Nanobody variants against the chaperone NapD

The target is the chaperone NapD from Vibrionaceae: MSEFHVCSLIVYVVAEQLESIKKTIESLPGAEVPIFGESGKLVVVLEGEQKNDIVGRFDYIKQLPGVLDTTLVYHQMEEQSELKEA

The starting binder is a nanobody, numbered sequentially along its chain: QVQLQESGGGLVQAGGSLRLSCAASGFSFSYYFMGWYRQAPGKEREFVAWILTNDYTFYADSVKGRFTISRDNAKNTVYLQMNSLKPEDTAVYYCARMDFRRGRYIIYWGQGTQVTVSS

Modelled complex:
């Protein structure tokens, strides 16, 4: 049974670059942007089977040109005793 | 069983106020993003507001400044305070819970409550 890791973060971006940064983030494996707004805020959900996958994607996003700040937001996934790839 | 039950809808004059409530059960409420969507007749369901687990809020442009989302984790309830209502706000309002699955997210919906704003 592989581990499944997830975290959420608020990403603050230069407002004029929101669409391009959103597209870049969405191209990452295990990354989604379910909430975003014209004020230059994105909620990004990162998932992966290893913690290092999550950390690596977080570091990549943090360093993107136009990303001003990031804030970690914790949430609980809906789980049965296992949340694994279907 | 996840359950979301909206209440507080009704008929109100333009310029008036309503407060919607959504009672939640069947899950660990404080750990989930909660929100409100609405659907007007003949239109697609549209985003209204989200409140995150750290109480950070997001609003649709059409309601920003007039609507306020909040949550009471002790009561497992999310609220939508709607002020300065307009006829364009007439819709069925749905409580929403965002759930994250591998590779995607999904939204659980309540049954909805009707809000009608007369001019």
């Amino acid at each position: 049974m592989s581990e499944f890791h997830v975290c959420s973060l608020i990403v603050y971006v230069v407002a004029e670059q929101l669409e391009s940064i959103k597209k870049t983030i969405e191209s990452l494996p295990g990354a989604e942007v379910p909430i975003f707004g014209e004020s230059g805020k994105l909620v990004v959900v990162l998932e992966g089977e290893q913690k290092n996958d999550i950390v690596g994607r977080f570091d990549y996003i943090k360093q993107l040109p136009g990303v001003l700040d990031t804030t970690l937001v914790y949430h609980q996934m809906e789980e049965q005793s296992e949340l694994k790839e279907a | 069983q996840v359950q979301l039950q909206e209440s507080g809808g009704g008929l109100v004059q333009a310029g008036g106020s309503l407060r919607l409530s959504c009672a939640a059960s069947g899950f660990s409420f404080s750990y989930y993003f909660m929100g409100w969507y609405r659907q007007a007749p003949g239109k697609e369901r549209e985003f209204v507001a989200w409140i995150l687990t750290n109480d950070y809020t997001f609003y649709a442009d059409s309601v920003k400044g007039r609507f306020t989302i909040s949550r009471d984790n002790a009561k497992n309830t999310v609220y939508l305070q709607m002020n300065s209502l307009k006829p364009e706000d007439t819709a069925v309002y749905y409580c929403a819970r965002m759930d994250f699955r591998r590779g995607r997210y999904i939204i659980y919906w309540g049954q909805g409550t009707q809000v009608t704003v007369s001019s």

All structures and binding effects described here are computed predictions, and none has been measured.

Trial 1. If Y32H/T53L/F100L is applied to the starting binder, predicted binding goes down. The edits touch all three CDR loops, shrinking two aromatic side chains and removing a threonine hydroxyl. Neither design settles into a reliable pose, so contacts cannot explain the drop. The starting design remains the baseline.

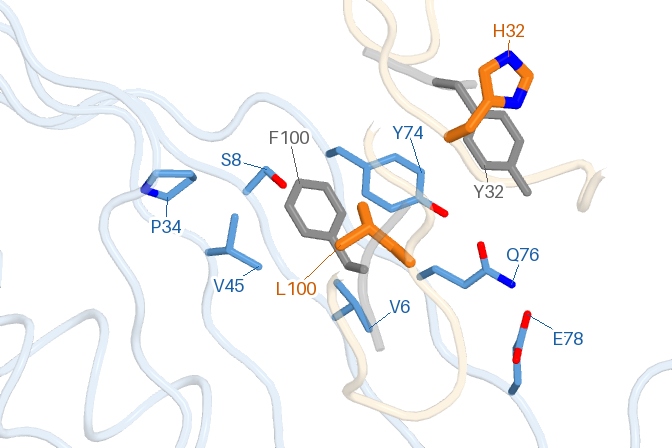
Binder edits F100L and Y32H with target V6, P34, V45, Q76 and E78, showing old side chains in gray, new ones in orange and target residues in blue. Only one of the repeated predictions is pictured each time, with dashes for its possible hydrogen bonds; the discussion ignores those that don't recur across predictions.

Trial 2. In the presence of L52D/Y56L/Y105R, modelled binding appears diminished. CDR2 gains an acid and loses a ring, while CDR3 trades a ring for a positive charge. The binder's placement is uncertain before and after, which leaves the cause open. The edits are dropped.

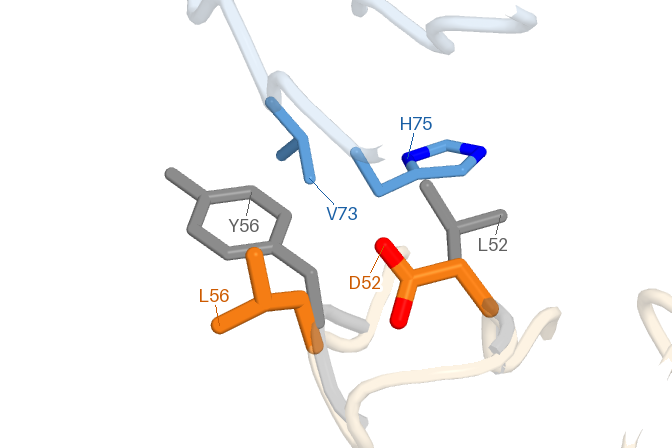
Binder edits L52D and Y56L with target V73 and H75, the old binder laid onto the new pose.

Trial 3. Under F58I/R102V, the interface is predicted to become weaker. Branched aliphatic side chains replace a ring in CDR2 and a positive charge in CDR3. There is again no dependable structure to interpret, and the baseline stays.

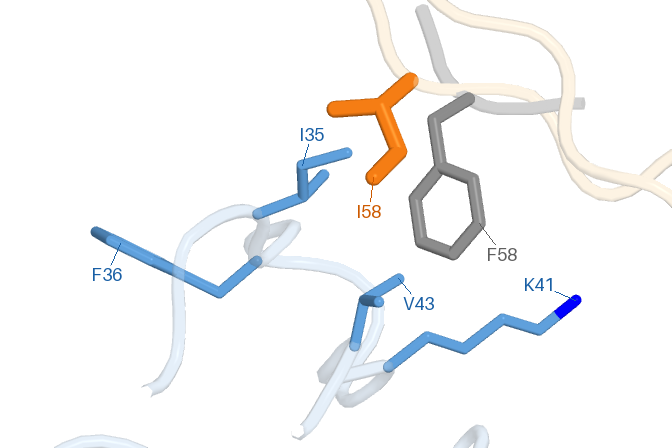
Binder edit F58I with target I35, F36, K41 and V43.

Trial 4. When F29V/Y56F/I106S goes into the binder, predicted affinity rises sharply. The complex now has a well-defined pose, in which F56 of CDR2 rests against target strand residues I10 and Y12, reasonable partners for a nonpolar ring. Binder V29 and S106 make no consistent contact with the target, so any contribution from them may come through the shapes of CDR1 and CDR3. No single edit can be credited, and all three carry forward as the baseline.

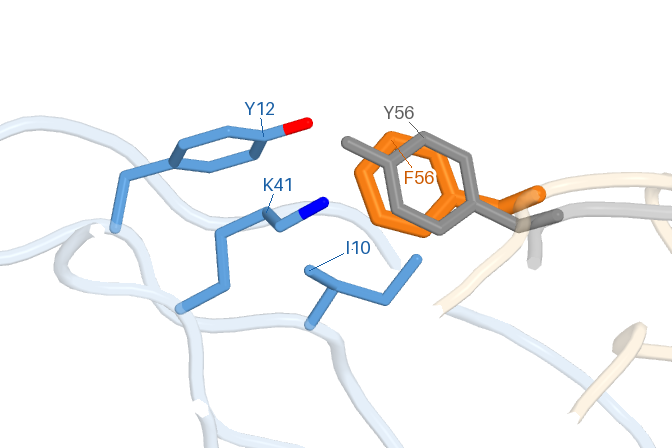
Binder edit Y56F with target I10, Y12 and K41.

Trial 5. If F58I/M98I/R102L is applied, computed binding goes down steeply. In the baseline, binder F58 lies against target I35, K41 and V43, and binder M98 against target P34 and I35. Binder R102 touches target F4 and forms a salt bridge with E49. Leucine cannot make that bridge, and the isoleucines may fit less well, but the variant's pose is too uncertain to check. The baseline stays.

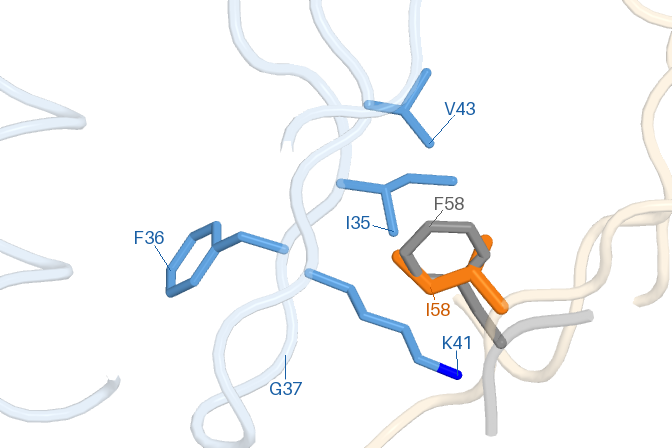
Binder edit F58I with target I35, F36, G37, K41 and V43.

Trial 6. With Y32T/F100D/R101D present, predicted binding appears greatly diminished, and the pose is no longer reliable. Baseline F100 sits among target P34, V45, H75 and M77, where a carboxylate would probably be costly to bury. Binder R101 lies near several target glutamates that could repel an aspartate. Threonine is also likely too short to keep the hydrogen bond from binder Y32 to target E78. None of the edits is kept.

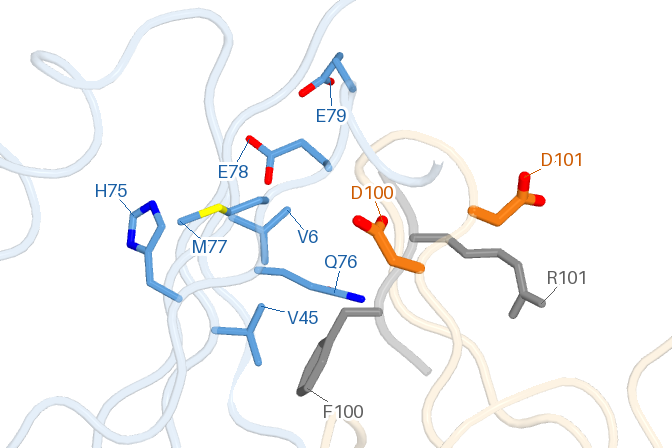
Binder edits F100D and R101D with target V45, H75, M77, E78 and E79.

Trial 7. Under Y31I/F33E, the modelled interface becomes much weaker and loses its defined pose. Baseline F33 covers target V43, V73 and H75, a largely nonpolar patch that seems ill suited to glutamate. Binder Y31 bonds to target Q76 backbone to backbone, which isoleucine could in principle also do. That makes F33E the likelier cause, though it is not isolated. The baseline is unchanged.

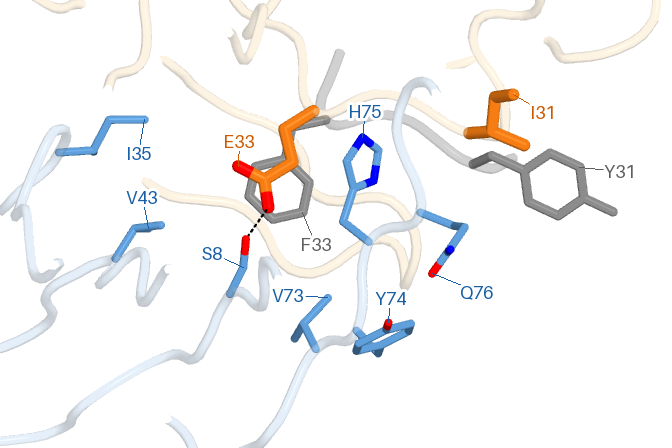
Binder edits F33E and Y31I with target V43, V73, Y74, H75 and Q76.

Trial 8. When Y32F/F33V is put into the binder, expected affinity falls a long way. Phenylalanine lacks the hydroxyl that binder Y32 can offer target E78, and valine has less reach than binder F33 toward target V43, V73 and H75. The variant cannot be placed with confidence, but the result suggests that hydrophobic character alone is not enough at this pair of positions. Both edits are dropped.

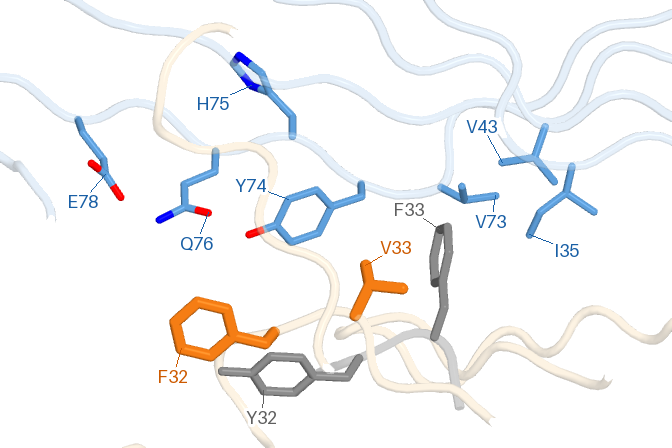
Binder edits F33V and Y32F with target V43, V73, H75, Q76 and E78.

Trial 9. If Y32L/D99P/Y105F is applied, binding is predicted to go down sharply, and no trustworthy pose remains. Baseline D99 sits close to the like charges of target E78 and E82, so removing it could offer some relief. However, proline may distort CDR3, and leucine cannot reproduce the hydrogen bond from binder Y32 to target E78. Y105F retains the ring that meets target E32 and P34 in the baseline. The set is discarded.

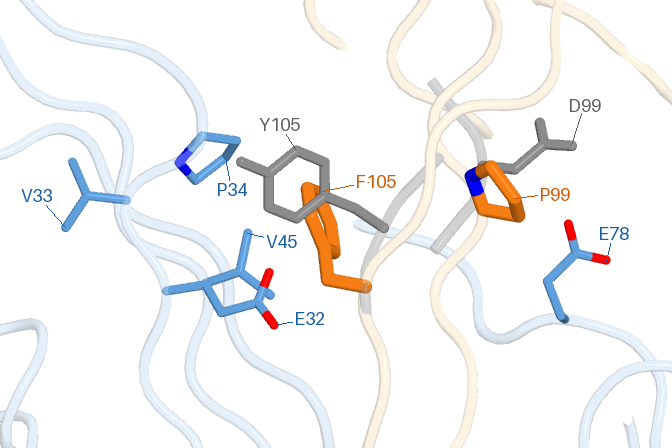
Binder edits Y105F and D99P with target E32, P34, V45 and E78.

Trial 10. In the presence of T57E/G103R, computed binding appears strongly diminished. Baseline T57 and G103 make backbone hydrogen bonds to target K41 and E47, respectively. Both bonds disappear, and the new side chains only graze target K41 and E32 despite their complementary charges. The salt bridge from binder R102 to target E49 also goes, perhaps because the loop needs glycine's flexibility next door. The baseline stays.

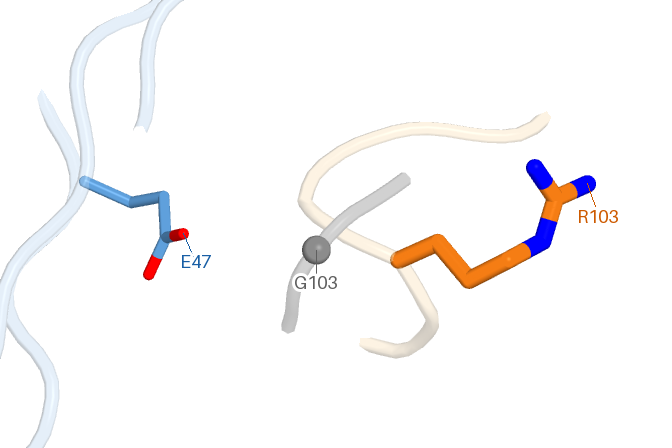
Binder edit G103R with target E47.

Trial 11. Under F33W/R101K, the interface is expected to become weaker. Binder W33 keeps the old ring's partners, reaches target S8, I35 and V45 as well, and hydrogen bonds to the backbone of target Y74. Binder K101, like the arginine, only brushes the target. Further contacts appear around target G37, E38 and S39, so the contacts do not explain the decline. Neither edit carries forward.

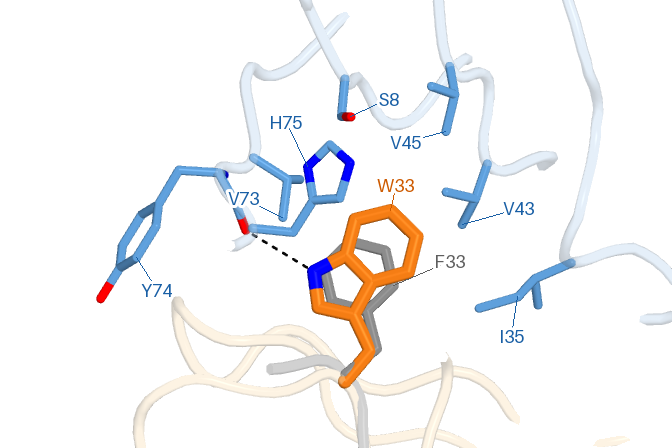
Binder edit F33W with target S8, I35, V43, V45, V73, Y74 and H75.

Trial 12. When Y32D/R101H goes into the binder, predicted affinity falls heavily and the pose becomes uncertain. Aspartate removes the ring that lies along target Q76 and E78, and may repel the glutamate to which binder Y32 is hydrogen bonded. Histidine gives up most of binder R101's positive charge near the same acidic stretch. Charge mismatch is a plausible reading, and the baseline holds.

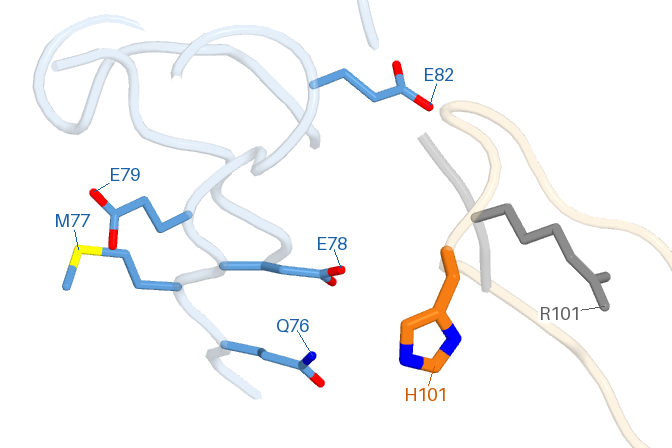
Binder edit R101H with target M77, E78, E79 and E82.

Trial 13. If F56E/F100L is applied, modelled binding goes up. Binder E56 still touches target I10, and now hydrogen bonds to Y12 and forms a salt bridge with K41, apparently using polar groups that phenylalanine cannot. Binder L100 gives up target P34 and M77 but keeps V45, H75 and the backbone pairing with E78. Target H75 also gains contact with binder Y32 and hydrogen bonds to the backbones of binder F33 and M98. The edits' shares cannot be separated, and both enter the baseline.

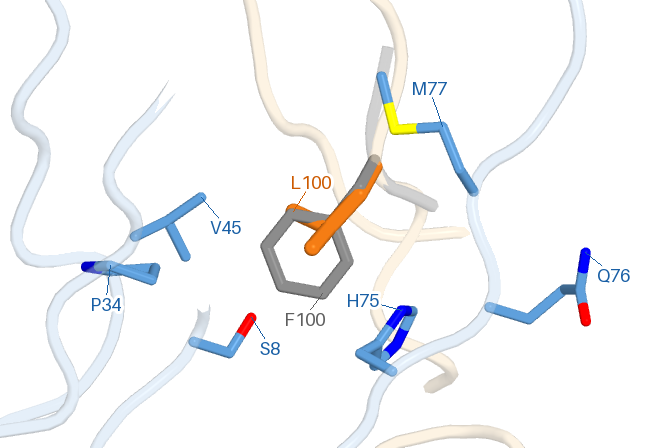
Binder edit F100L with target P34, V45, H75 and M77.

Trial 14. With Y32R/R102P present, predicted binding appears diminished. Binder R32 replaces tyrosine's hydrogen bond to target E78 with a salt bridge and also bonds to the backbone of target Q76. Binder P102 stays against target F4 but has no bridge to E49, and binder F33 slips off target V43. These losses may outweigh the new contacts. The baseline is retained.

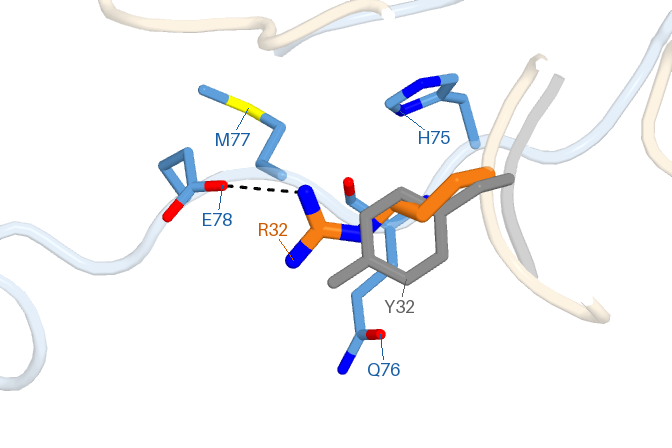
Binder edit Y32R with target H75, Q76, M77 and E78.

Trial 15. Under M98A/Y105V, the computed interface becomes much weaker. Baseline M98 spans target P34, I35 and H75, whereas alanine scarcely reaches H75. Binder V105 keeps target P34 but loses E32. Binder Y32 also shifts its hydrogen bond from the side chain of target E78 to its backbone. The two smaller residues probably leave the surface around target P34 underfilled, and neither is kept.

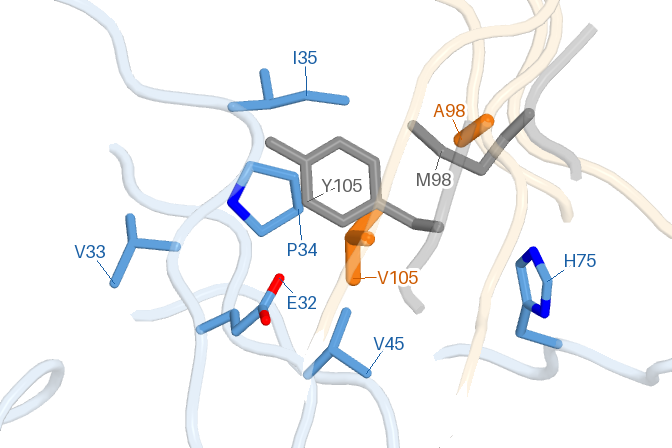
Binder edits Y105V and M98A with target E32, P34, I35 and H75.

Trial 16. When E56D/R102F is put into the binder, expected affinity falls sharply. Binder D56 retains glutamate's contacts with target I10, Y12 and K41. Binder F102 rests on target K84, giving up arginine's contact with F4 and bridge to E49, while binder Y32 loses its hold on target E78. A new salt bridge from binder R104 to target E32 apparently does not compensate. The contacts point toward R102F without isolating it. The baseline stays.

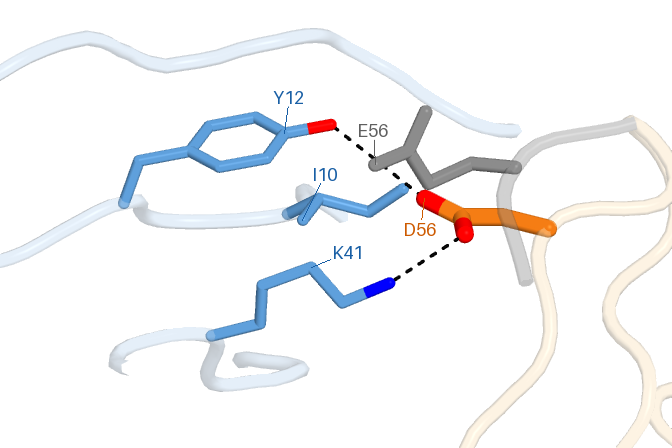
Binder edit E56D with target I10, Y12 and K41.

Trial 17. If F33T/W50M/R97Y is applied, predicted binding goes down steeply. The edits remove the ring covering target V43, V73 and H75, the indole against target I35, and the charge paired with target E78. Any of these could matter, and the variant has no reliable pose to distinguish them. The edits are dropped.

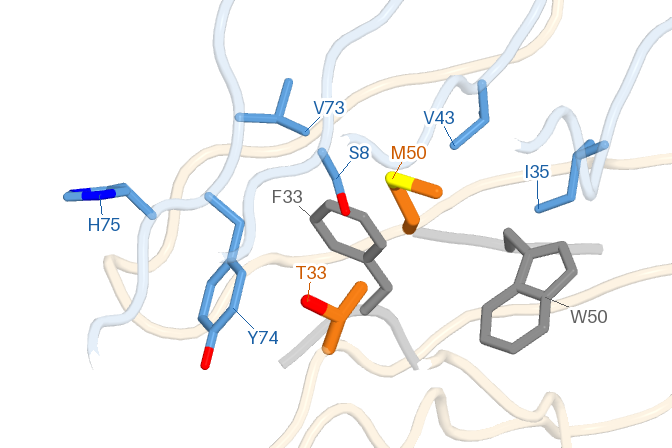
Binder edits F33T and W50M with target I35, V43, V73 and H75.

Trial 18. In the presence of L52I/D99K, modelled binding appears diminished. Binder I52 keeps target V43 but exchanges I10 for V73. Binder K99 removes the like-charge pairing with target E78 and forms a salt bridge with E85. However, the hydrogen bonds from binder Y32 to target E78 and from binder M98 to target H75 are lost, which may cost more than the charge reversal returns. The baseline stays.

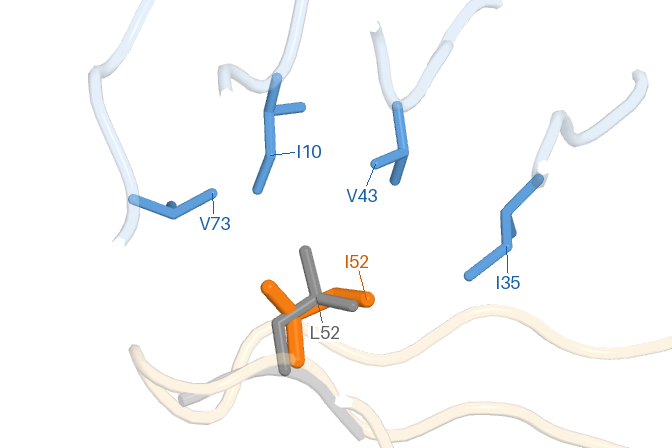
Binder edit L52I with target I10, I35, V43 and V73.

The best design overall comes from trial 13 and carries F29V/Y56E/F100L/I106S relative to the start. Its interface is modelled with confidence, and it is predicted to bind far better than the starting nanobody.

Its sequence is: QVQLQESGGGLVQAGGSLRLSCAASGFSVSYYFMGWYRQAPGKEREFVAWILTNDETFYADSVKGRFTISRDNAKNTVYLQMNSLKPEDTAVYYCARMDLRRGRYSIYWGQGTQVTVSS

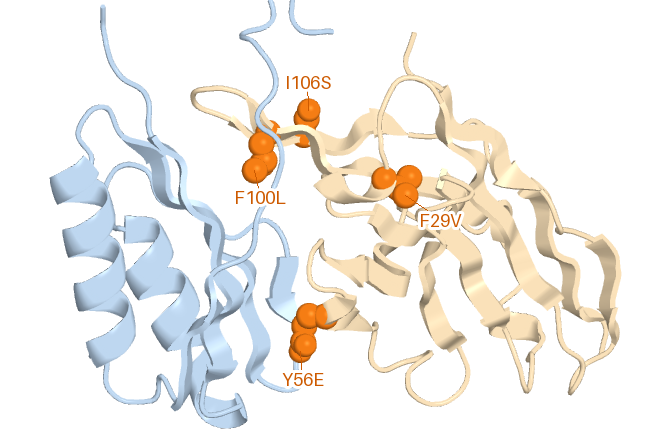
The whole final complex, with the target in pale blue, the binder in pale orange and the side chains that differ from the start as orange spheres.

The predictions favor a binder that covers NapD's nonpolar surface with well-fitted hydrophobic side chains, although every trial combines edits and preferences at single positions are inferred. Binder F33, L52 and F58 surround target V43, binder W50 and M98 meet target I35, binder L100 covers target V45, and binder Y105 lies on target P34. Phenylalanine is favored at binder position 33, where variants with smaller, larger or charged residues all fare worse. Binder V29 and S106 accompany the largest gain without steadily touching the target.

Around this core, the predictions favor specific polar partners: tyrosine at binder position 32 and arginine at 97 for target E78, glutamate at binder position 56 for target Y12 and K41, and arginine at binder position 102 for target E49. Backbone hydrogen bonds from binder Y31, F33, M98 and L100 hold the target's H75 to E78 stretch, while those from binder T57 and G103 engage target K41 and E47.

The predictions argue against acids at binder positions 32, 33, 100 and 101, against shrinking M98 and Y105 together, and against replacing R102 or G103. An added salt bridge or a larger ring is no assurance of better predicted binding, particularly when existing hydrogen bonds are lost along the way.